# Tuning a minibinder against a DUF4351 protein

The target is a DUF4351 domain-containing protein from Betaproteobacteria. Its binding site is built from helices, with methionines, leucines and glycines lying among charged side chains.

Target sequence: MDMLETNIDRWKEQALAEGREQGMLLGMQQGMQQGIQQGMASGIEQGRQQGLAQGERQLLQRLLDRRFGPLPDWALARLAHADAAQLEAWSEAMLDAAALSEVLGAPPH

Starting minibinder, 68 residues long: SILRRERERLRREAESVNRAIDRLQRANPGGSPETRAEIRRLQREGFELFDQYQIAARLEAAQQARQQ

Folding the sequences together gives this model.
């Protein structure tokens, strides 16, 4: 029956997707541990801290773009100059915001 | 939701980086300096994707908590 075969196929795809997600998370953890072991501790920690801020900036920029449309130059500049604490505050503010200015503040003149 | 879509995109990209590292390690067990440098570059890219994935997941959970 087509419905039974469809359900079996859907179950197989769900199991494969779950296995892929689980394997991805484990592989990322293993790669992180290997990188710490093979690199100098101070260099790895500096790269990780810089990567955290840069990663959060990139993600926030993409989320704002998708939600509010293409970002004007003033918003891109404001994002580029923000430190990690500001980026985190804006990321949380975005959850409740209805407009870009509710996240990043008023545009310059 | 936009957050779920971004988390899923980040998962797919991290999975692709992970497969590339795995392939290089299997193909070059002793590792030339060039191969080791490429693996380190991919590991840095993977760290950025993993950090973004965790941030997206945290924001997704916070969004769900706000809806209760």
């Amino acid at each position: 029956m087509d419905m039974l075969e469809t359900n079996i196929d859907r179950w197989k795809e769900q199991a494969l997707a779950e296995g892929r997600e689980q394997g991805m998370l484990l592989g990322m953890q293993q790669g992180m541990q290997q990188g710490i072991q093979q690199g100098m501790a101070s260099g790895i920690e500096q790269g990780r801290q810089q990567g955290l801020a840069q990663g959060e900036r990139q993600l926030l920029q993409r989320l704002l773009d998708r939600r509010f449309g293409p970002l004007p130059d003033w918003a891109l500049a404001r994002l580029a100059h923000a430190d990690a604490a500001q980026l985190e505050a804006w990321s949380e503010a975005m959850l409740d915001a209805a407009a870009l200015s509710e996240v990043l503040g008023a545009p310059p003149h | 939701s936009i957050l779920r879509r971004e988390r899923e995109r980040l998962r797919r990209e991290a999975e692709s980086v992970n497969r590339a590292i795995d392939r290089l390690q299997r193909a070059n067990p002793g590792g030339s300096p060039e191969t080791r440098a490429e693996i380190r570059r991919l590991q840095r890219e993977g760290f950025e994707l993993f950090d973004q994935y965790q941030i997206a997941a945290r924001l997704e959970a916070a969004q769900q908590a706000r809806q209760q």

Nothing here is measured: all structures and binding outcomes are computed. Each design modifies the running best, initially this starting binder, and is compared with it.

## Design 1: Asp51 and Leu59

Binder helix 2 gets glutamine in place of Asp51, which touches target Leu52, and alanine in place of Leu59, which rests against target Ser91 and Leu95. Were the binder to take on both, the predicted result would be a large loss of binding. No reliable bound pose emerges. Alanine may be too small to cover the leucine's patch.

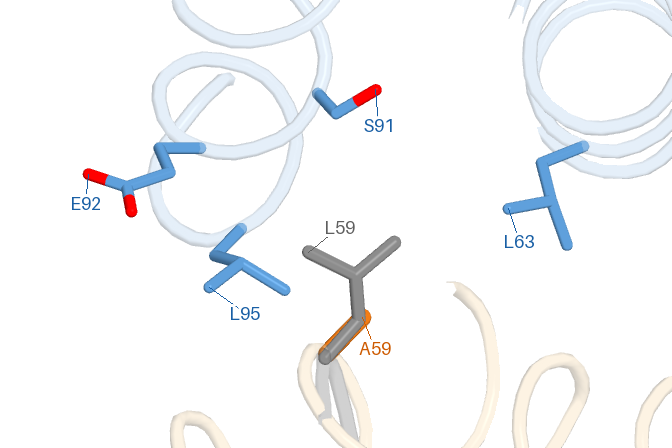
Alanine in place of binder Leu59, overlaid on the earlier pose, with the old side chain gray, the new one orange and target residues, including Ser91 and Leu95, blue. Here and below, any dashes link polar atoms that lie close in one sampled model; some don't hold up in repeat predictions, and the text doesn't count them.

## Design 2: Ala56 and Arg66

Helix 2 takes tyrosine in place of Ala56, which grazes target Leu59, and lysine in place of Arg66, which touches target Leu95 and salt-bridges target Asp96. If we introduce these, we expect much looser binding. The binder's placement becomes uncertain. Tyrosine might crowd the interface, and lysine has less reach than arginine.

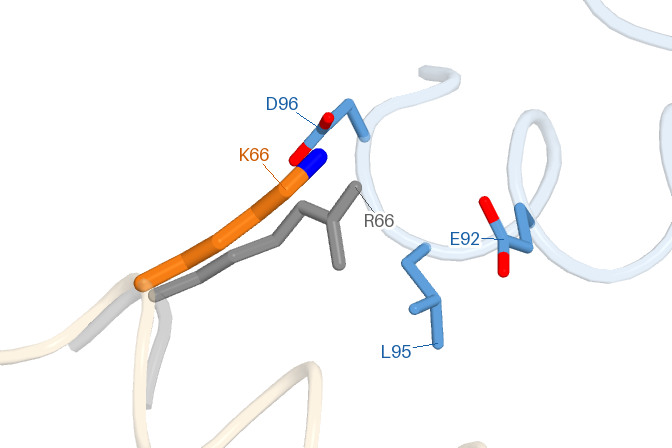
Lysine in place of binder Arg66, overlaid on the earlier pose near target Leu95 and Asp96.

## Design 3: Glu6 and Phe47

Serine goes in place of Glu6, a helix 1 residue that salt-bridges target Arg62 and Arg66, and leucine in place of Phe47, which lies against target Gly31 and Met32. Predicted consequence: greatly weakened binding. There is no dependable pose, but losing either the charge or the flat ring could matter.

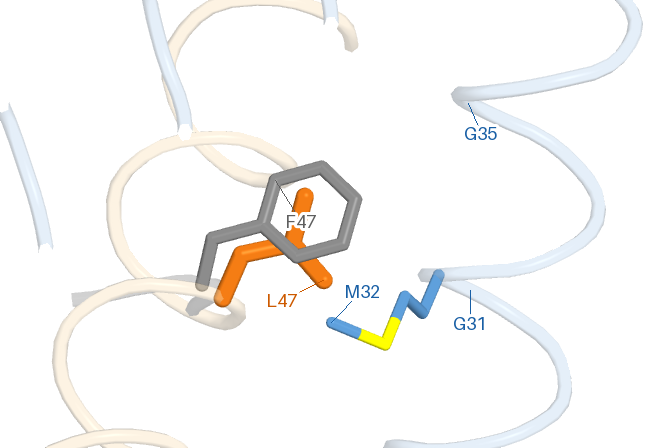
Leucine in place of binder Phe47, overlaid on the earlier pose near target Gly31 and Met32.

## Design 4: Arg11 and Ala56

The binder gets methionine in place of Arg11, which touches target Met24 near target Arg20, and phenylalanine in place of Ala56, beside target Leu59. These changes sharply decrease its predicted affinity, leaving the pose unresolved. Both designs with a ring at position 56 fare badly, suggesting limited room, though neither isolates that change.

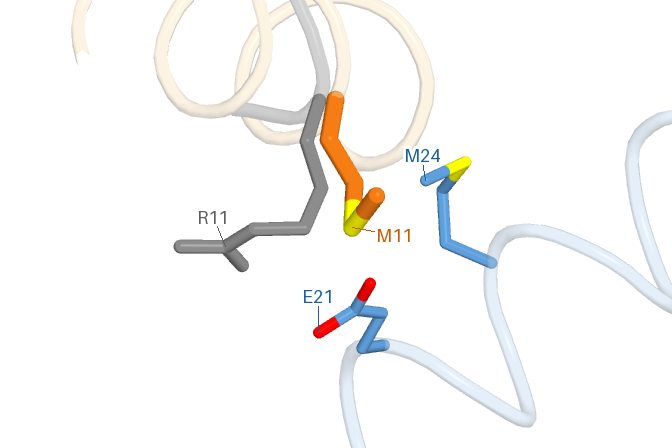
Methionine in place of binder Arg11, overlaid on the earlier pose near target Glu21 and Met24.

## Design 5: Ile2 and Glu6

Helix 1 takes valine in place of Ile2, which touches target Arg66 and Arg67, and arginine in place of Glu6, the partner of target Arg62 and Arg66. Were the binder to adopt them, modelled binding would fall steeply. No clear pose appears; a positive charge facing arginines plausibly repels them.

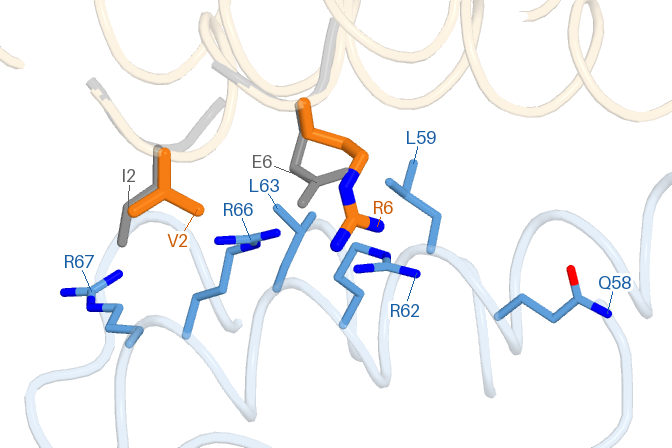
Arginine in place of binder Glu6 and valine in place of Ile2, overlaid on the earlier pose near target Arg62, Arg66 and Arg67.

## Design 6: Asp51 and Leu59

Asparagine goes in place of Asp51, next to target Leu52, and glutamate in place of Leu59, next to target Ser91 and Leu95. If we introduce both, we see far looser predicted binding. The contacts are uncertain, but burying a charge against leucine is probably costly.

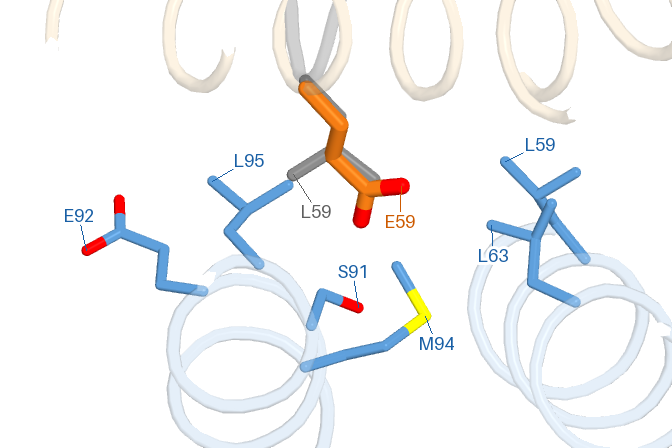
Glutamate in place of binder Leu59, overlaid on the earlier pose near target Ser91, Glu92 and Leu95.

## Design 7: Arg9 and Leu59

This design has aspartate in place of Arg9, which sits against like-charged target Arg62, and lysine in place of Leu59, which meets target Ser91 and Leu95. Computed consequence: much weaker binding, without a settled pose. Any relief from repulsion may be outweighed by losing the nonpolar leucine.

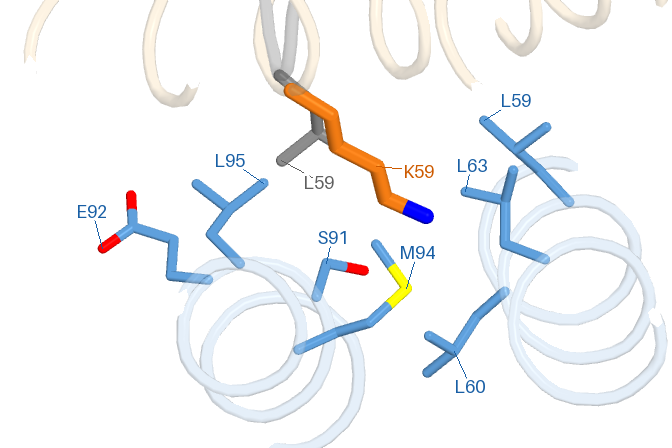
Lysine in place of binder Leu59, overlaid on the earlier pose near target Ser91 and Leu95.

## Design 8: Glu6 and Leu59

The binder takes aspartate in place of Glu6, paired with target Arg62 and Arg66, and glutamine in place of Leu59, beside target Leu95. The changes greatly decrease its expected affinity, and no trustworthy pose remains. Aspartate keeps the charge but shortens the reach, while glutamine adds polarity; either could be responsible.

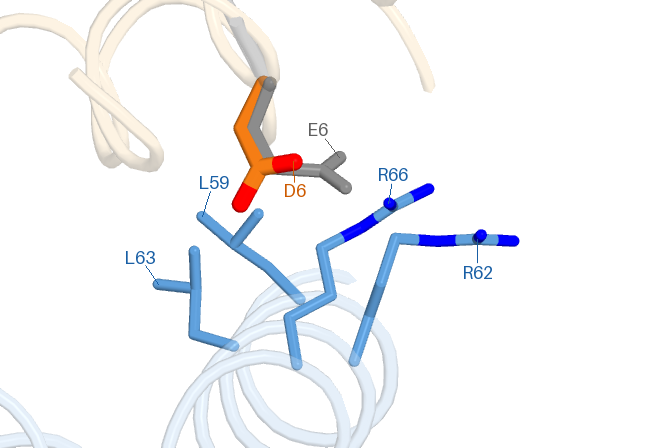
Aspartate in place of binder Glu6, overlaid on the earlier pose near target Arg62 and Arg66.

## Design 9: Glu15 and Arg66

Asparagine goes in place of Glu15, which touches target Met24, and glutamine in place of Arg66, the partner of target Asp96. Were the binder to take these on, the result would be a predicted loss of binding. The pose is doubtful, but neutral glutamine cannot form a salt bridge, which may contribute.

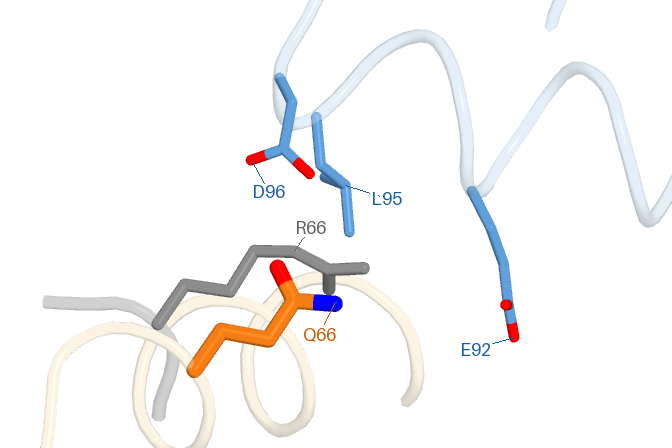
Glutamine in place of binder Arg66, overlaid on the earlier pose near target Leu95 and Asp96.

## Design 10: Ile55 and Leu59

Helix 2 gets proline in place of Ile55, which contacts target Glu56 and Leu59, and arginine in place of its own Leu59, beside target Leu95. If we introduce them, we expect far looser binding. No convincing pose results. Proline may disrupt the helix, while arginine puts charge on a largely nonpolar patch.

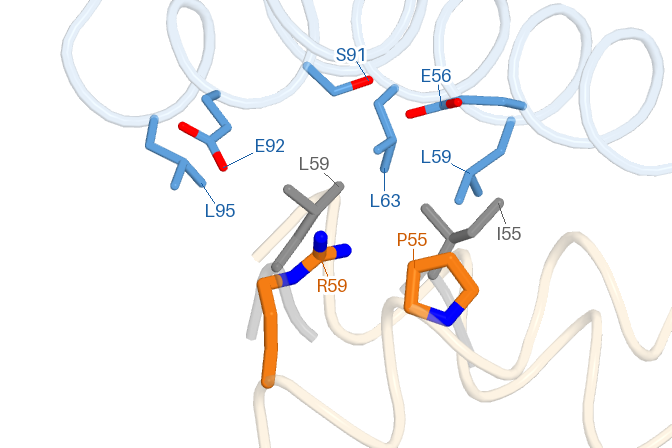
Arginine in place of binder Leu59 and proline in place of Ile55, overlaid on the earlier pose near target Glu56, Leu59 and Leu95.

## Design 11: Phe50 and Arg58

Aspartate goes in place of Phe50, which nestles against target Met28 and Met32, and tyrosine in place of Arg58, which salt-bridges target Glu56 and Glu92. Predicted consequence: weakened binding. With the pose uncertain, lost methionine packing and lost charge pairing are both plausible causes.

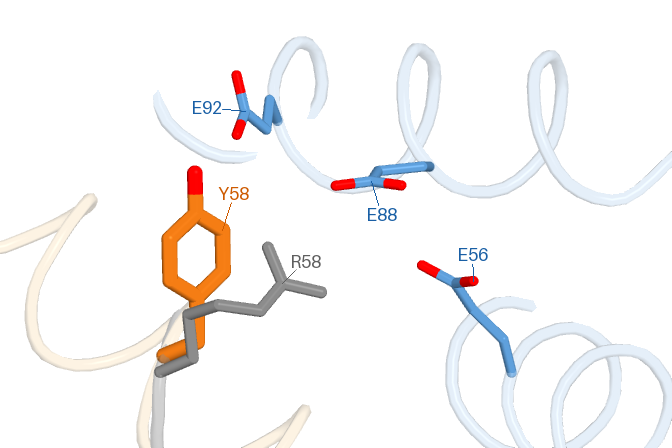
Tyrosine in place of binder Arg58, overlaid on the earlier pose near target Glu56 and Glu92.

## Design 12: Arg11 and Arg58

The binder gets methionine in place of both Arg11, beside target Met24, and Arg58, paired with target Glu56 and Glu92. The changes sharply decrease its modelled affinity. Its position is unresolved, perhaps because methionine cannot balance those glutamates.

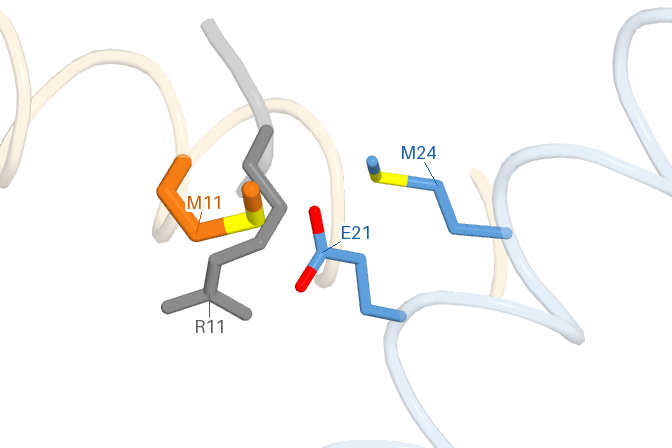
Methionine in place of binder Arg11, with target Glu21 and Met24.

## Design 13: Glu6 and Arg9

Helix 1 takes phenylalanine in place of Glu6 and glutamine in place of Arg9; both old residues contact target Arg62. Were the binder to adopt these, predicted binding would drop heavily. No reliable pose emerges, and losing the glutamate's salt bridges is again a suspect.

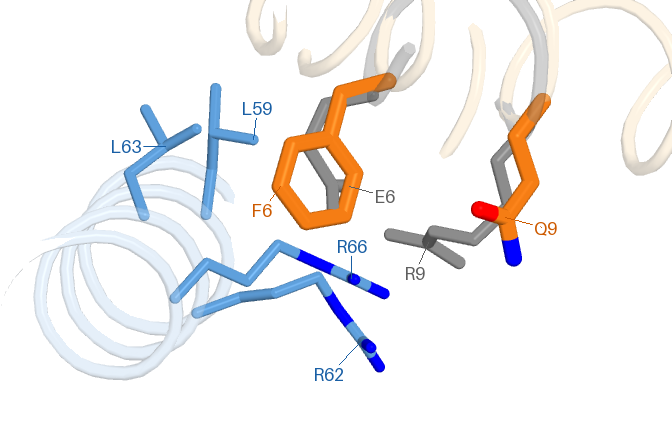
Phenylalanine in place of binder Glu6 and glutamine in place of Arg9, overlaid on the earlier pose near target Arg62 and Arg66.

## Design 14: Leu3 and Phe50

The starting binder, still the running best, gets valine in place of Leu3, which touches target Leu63, and tyrosine in place of Phe50, against target Met28 and Met32. If we introduce both, we see tighter predicted binding, and this becomes the running best.

The pose shifts. Binder Val3 still meets target Leu63, while binder Tyr50 now rests on target Glu5 and Ile8. Binder Arg11 moves away from target Arg20, although binder Glu6 loses its salt bridge to target Arg66. New packing and reduced repulsion may explain the gain, but neither change can be credited alone.

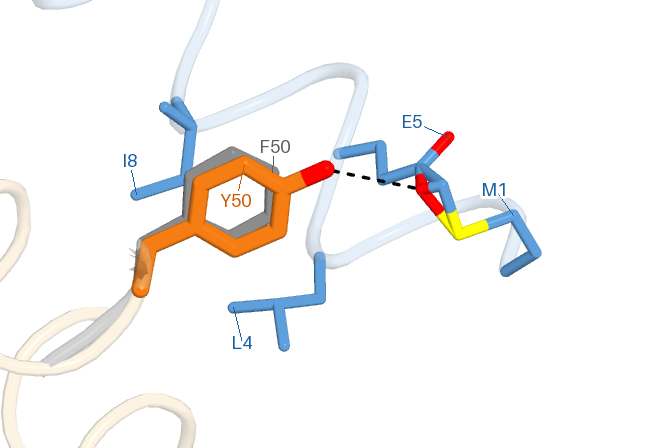
Tyrosine in place of binder Phe50 near target Glu5 and Ile8, with the old binder overlaid on the new pose.

## Design 15: Asn18 and Glu48

Arginine goes in place of Asn18, a helix 1 residue now touching target Asn7 and Trp11, and phenylalanine in place of Glu48, a helix 2 residue without a consistent target partner. Computed consequence: strengthened binding. Both changes join the running best.

The pose shifts again. Binder Arg18 meets target Met24, binder Phe48 lies across target Gln54, Gly55 and Gln58, and binder Glu6 regains its bridge to target Arg66. Glycine leaves a hollow on a helix surface that may suit a flat ring, though the two changes are not tested separately.

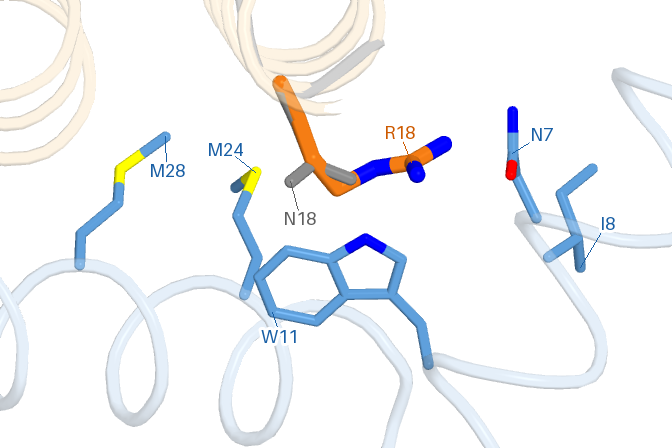
Arginine in place of binder Asn18, with target Asn7, Trp11 and Met24 and the old binder overlaid on the new pose.

## Design 16: Arg11 and Ile55

The binder takes aspartate in place of Arg11, now without a stable contact, and asparagine in place of Ile55, against target Glu56 and Leu59. These changes greatly decrease its predicted affinity.

In a shifted pose, binder Asp11 hydrogen-bonds to the backbone of target Leu4, but binder Asn55 keeps only target Glu56. Contacts with target Leu25, Met32 and Leu52 also disappear. The hydrogen bond probably cannot repay so much lost packing.

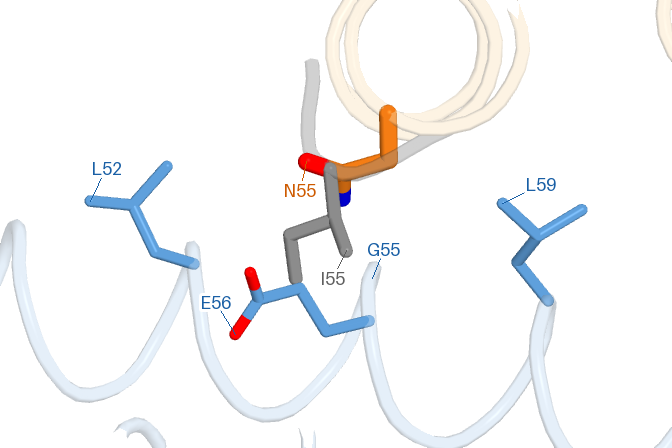
Asparagine in place of binder Ile55, with target Glu56 and Leu59.

## Design 17: Glu15 and Arg58

Isoleucine goes in place of Glu15, which brushes target Arg20 and Met24, and tyrosine in place of Arg58, which bridges target Glu56 and Glu92. Were the binder to take on both, the predicted result would be a loss of binding. Binder Ile15 only grazes target Met24, while binder Tyr58 touches and hydrogen-bonds to target Glu92, probably a poor trade for two salt bridges.

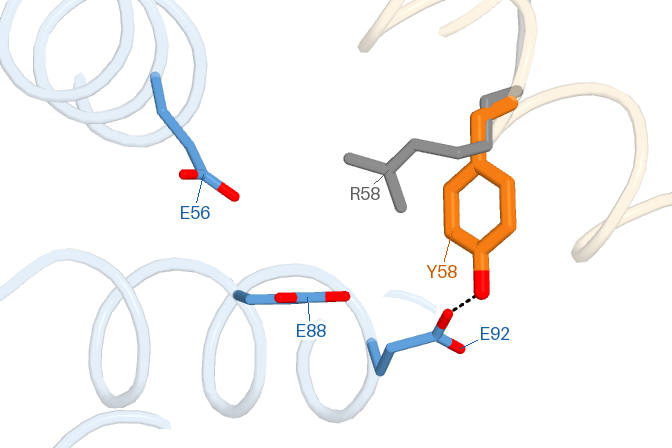
Tyrosine in place of binder Arg58, with target Glu56, Glu88 and Glu92.

## Design 18: Phe48 and Arg66

Helix 2 gets tyrosine in place of Phe48, which covers target Gln54, Gly55 and Gln58, and tryptophan in place of Arg66, now bridging target Glu92 and Asp96. If we introduce these, we expect much looser binding. No dependable pose shows why, but tryptophan cannot keep the salt bridges, and the added hydroxyl may fit poorly.

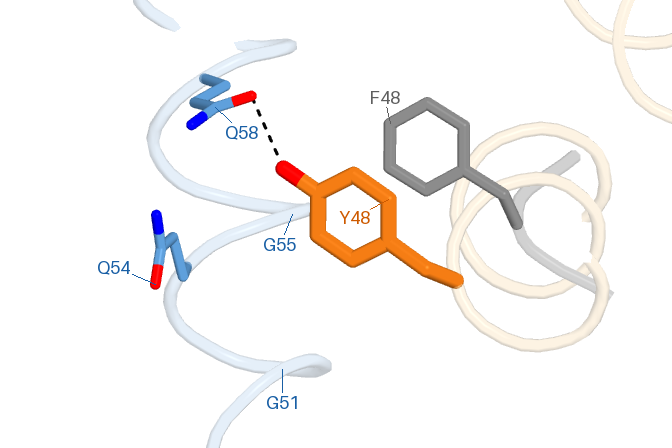
Tyrosine in place of binder Phe48, with target Gln54, Gly55 and Gln58.

## What this target wants

The overall best is design 15, predicted to bind far better than the start. It carries Val3, Arg18, Phe48 and Tyr50.

Final sequence: SIVRRERERLRREAESVRRAIDRLQRANPGGSPETRAEIRRLQREGFFLYDQYQIAARLEAAQQARQQ

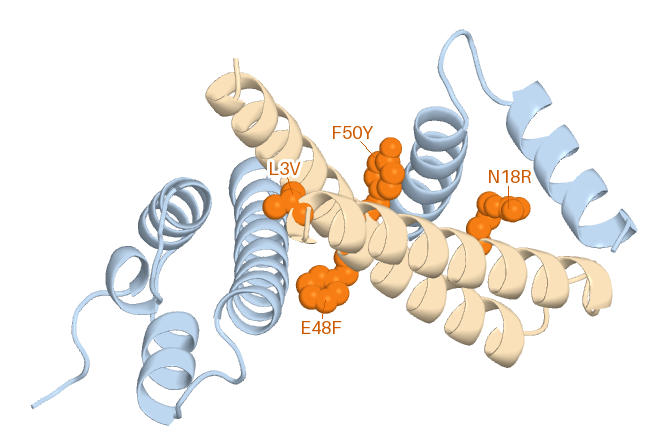
The final complex, with the target pale blue, the binder pale orange and side chains that differ from the start as orange spheres.

Because changes come in pairs, preferences at single positions are inferences. The predictions favor nonpolar and aromatic packing along binder helix 2: Phe47 on target Met28 and Met32, Phe48 over target Gly55, Tyr50 now on target Leu25, Ile55 and a small Ala56 on target Leu59, and the binder's Leu59 on target Ser91 and Leu95. From helix 1, Ile2 meets target Leu63 and Arg18 meets target Met24.

Around that packing, they favor long, complementary charged side chains: binder Glu6 for target Arg62 and Arg66, binder Arg58 for target Glu56 and Glu92, and binder Arg66 for target Glu92 and Asp96. They disfavor designs that shorten, neutralize or reverse those charges, put rings at binder position 56, place proline or asparagine at 55, or make position 59 small, polar or charged.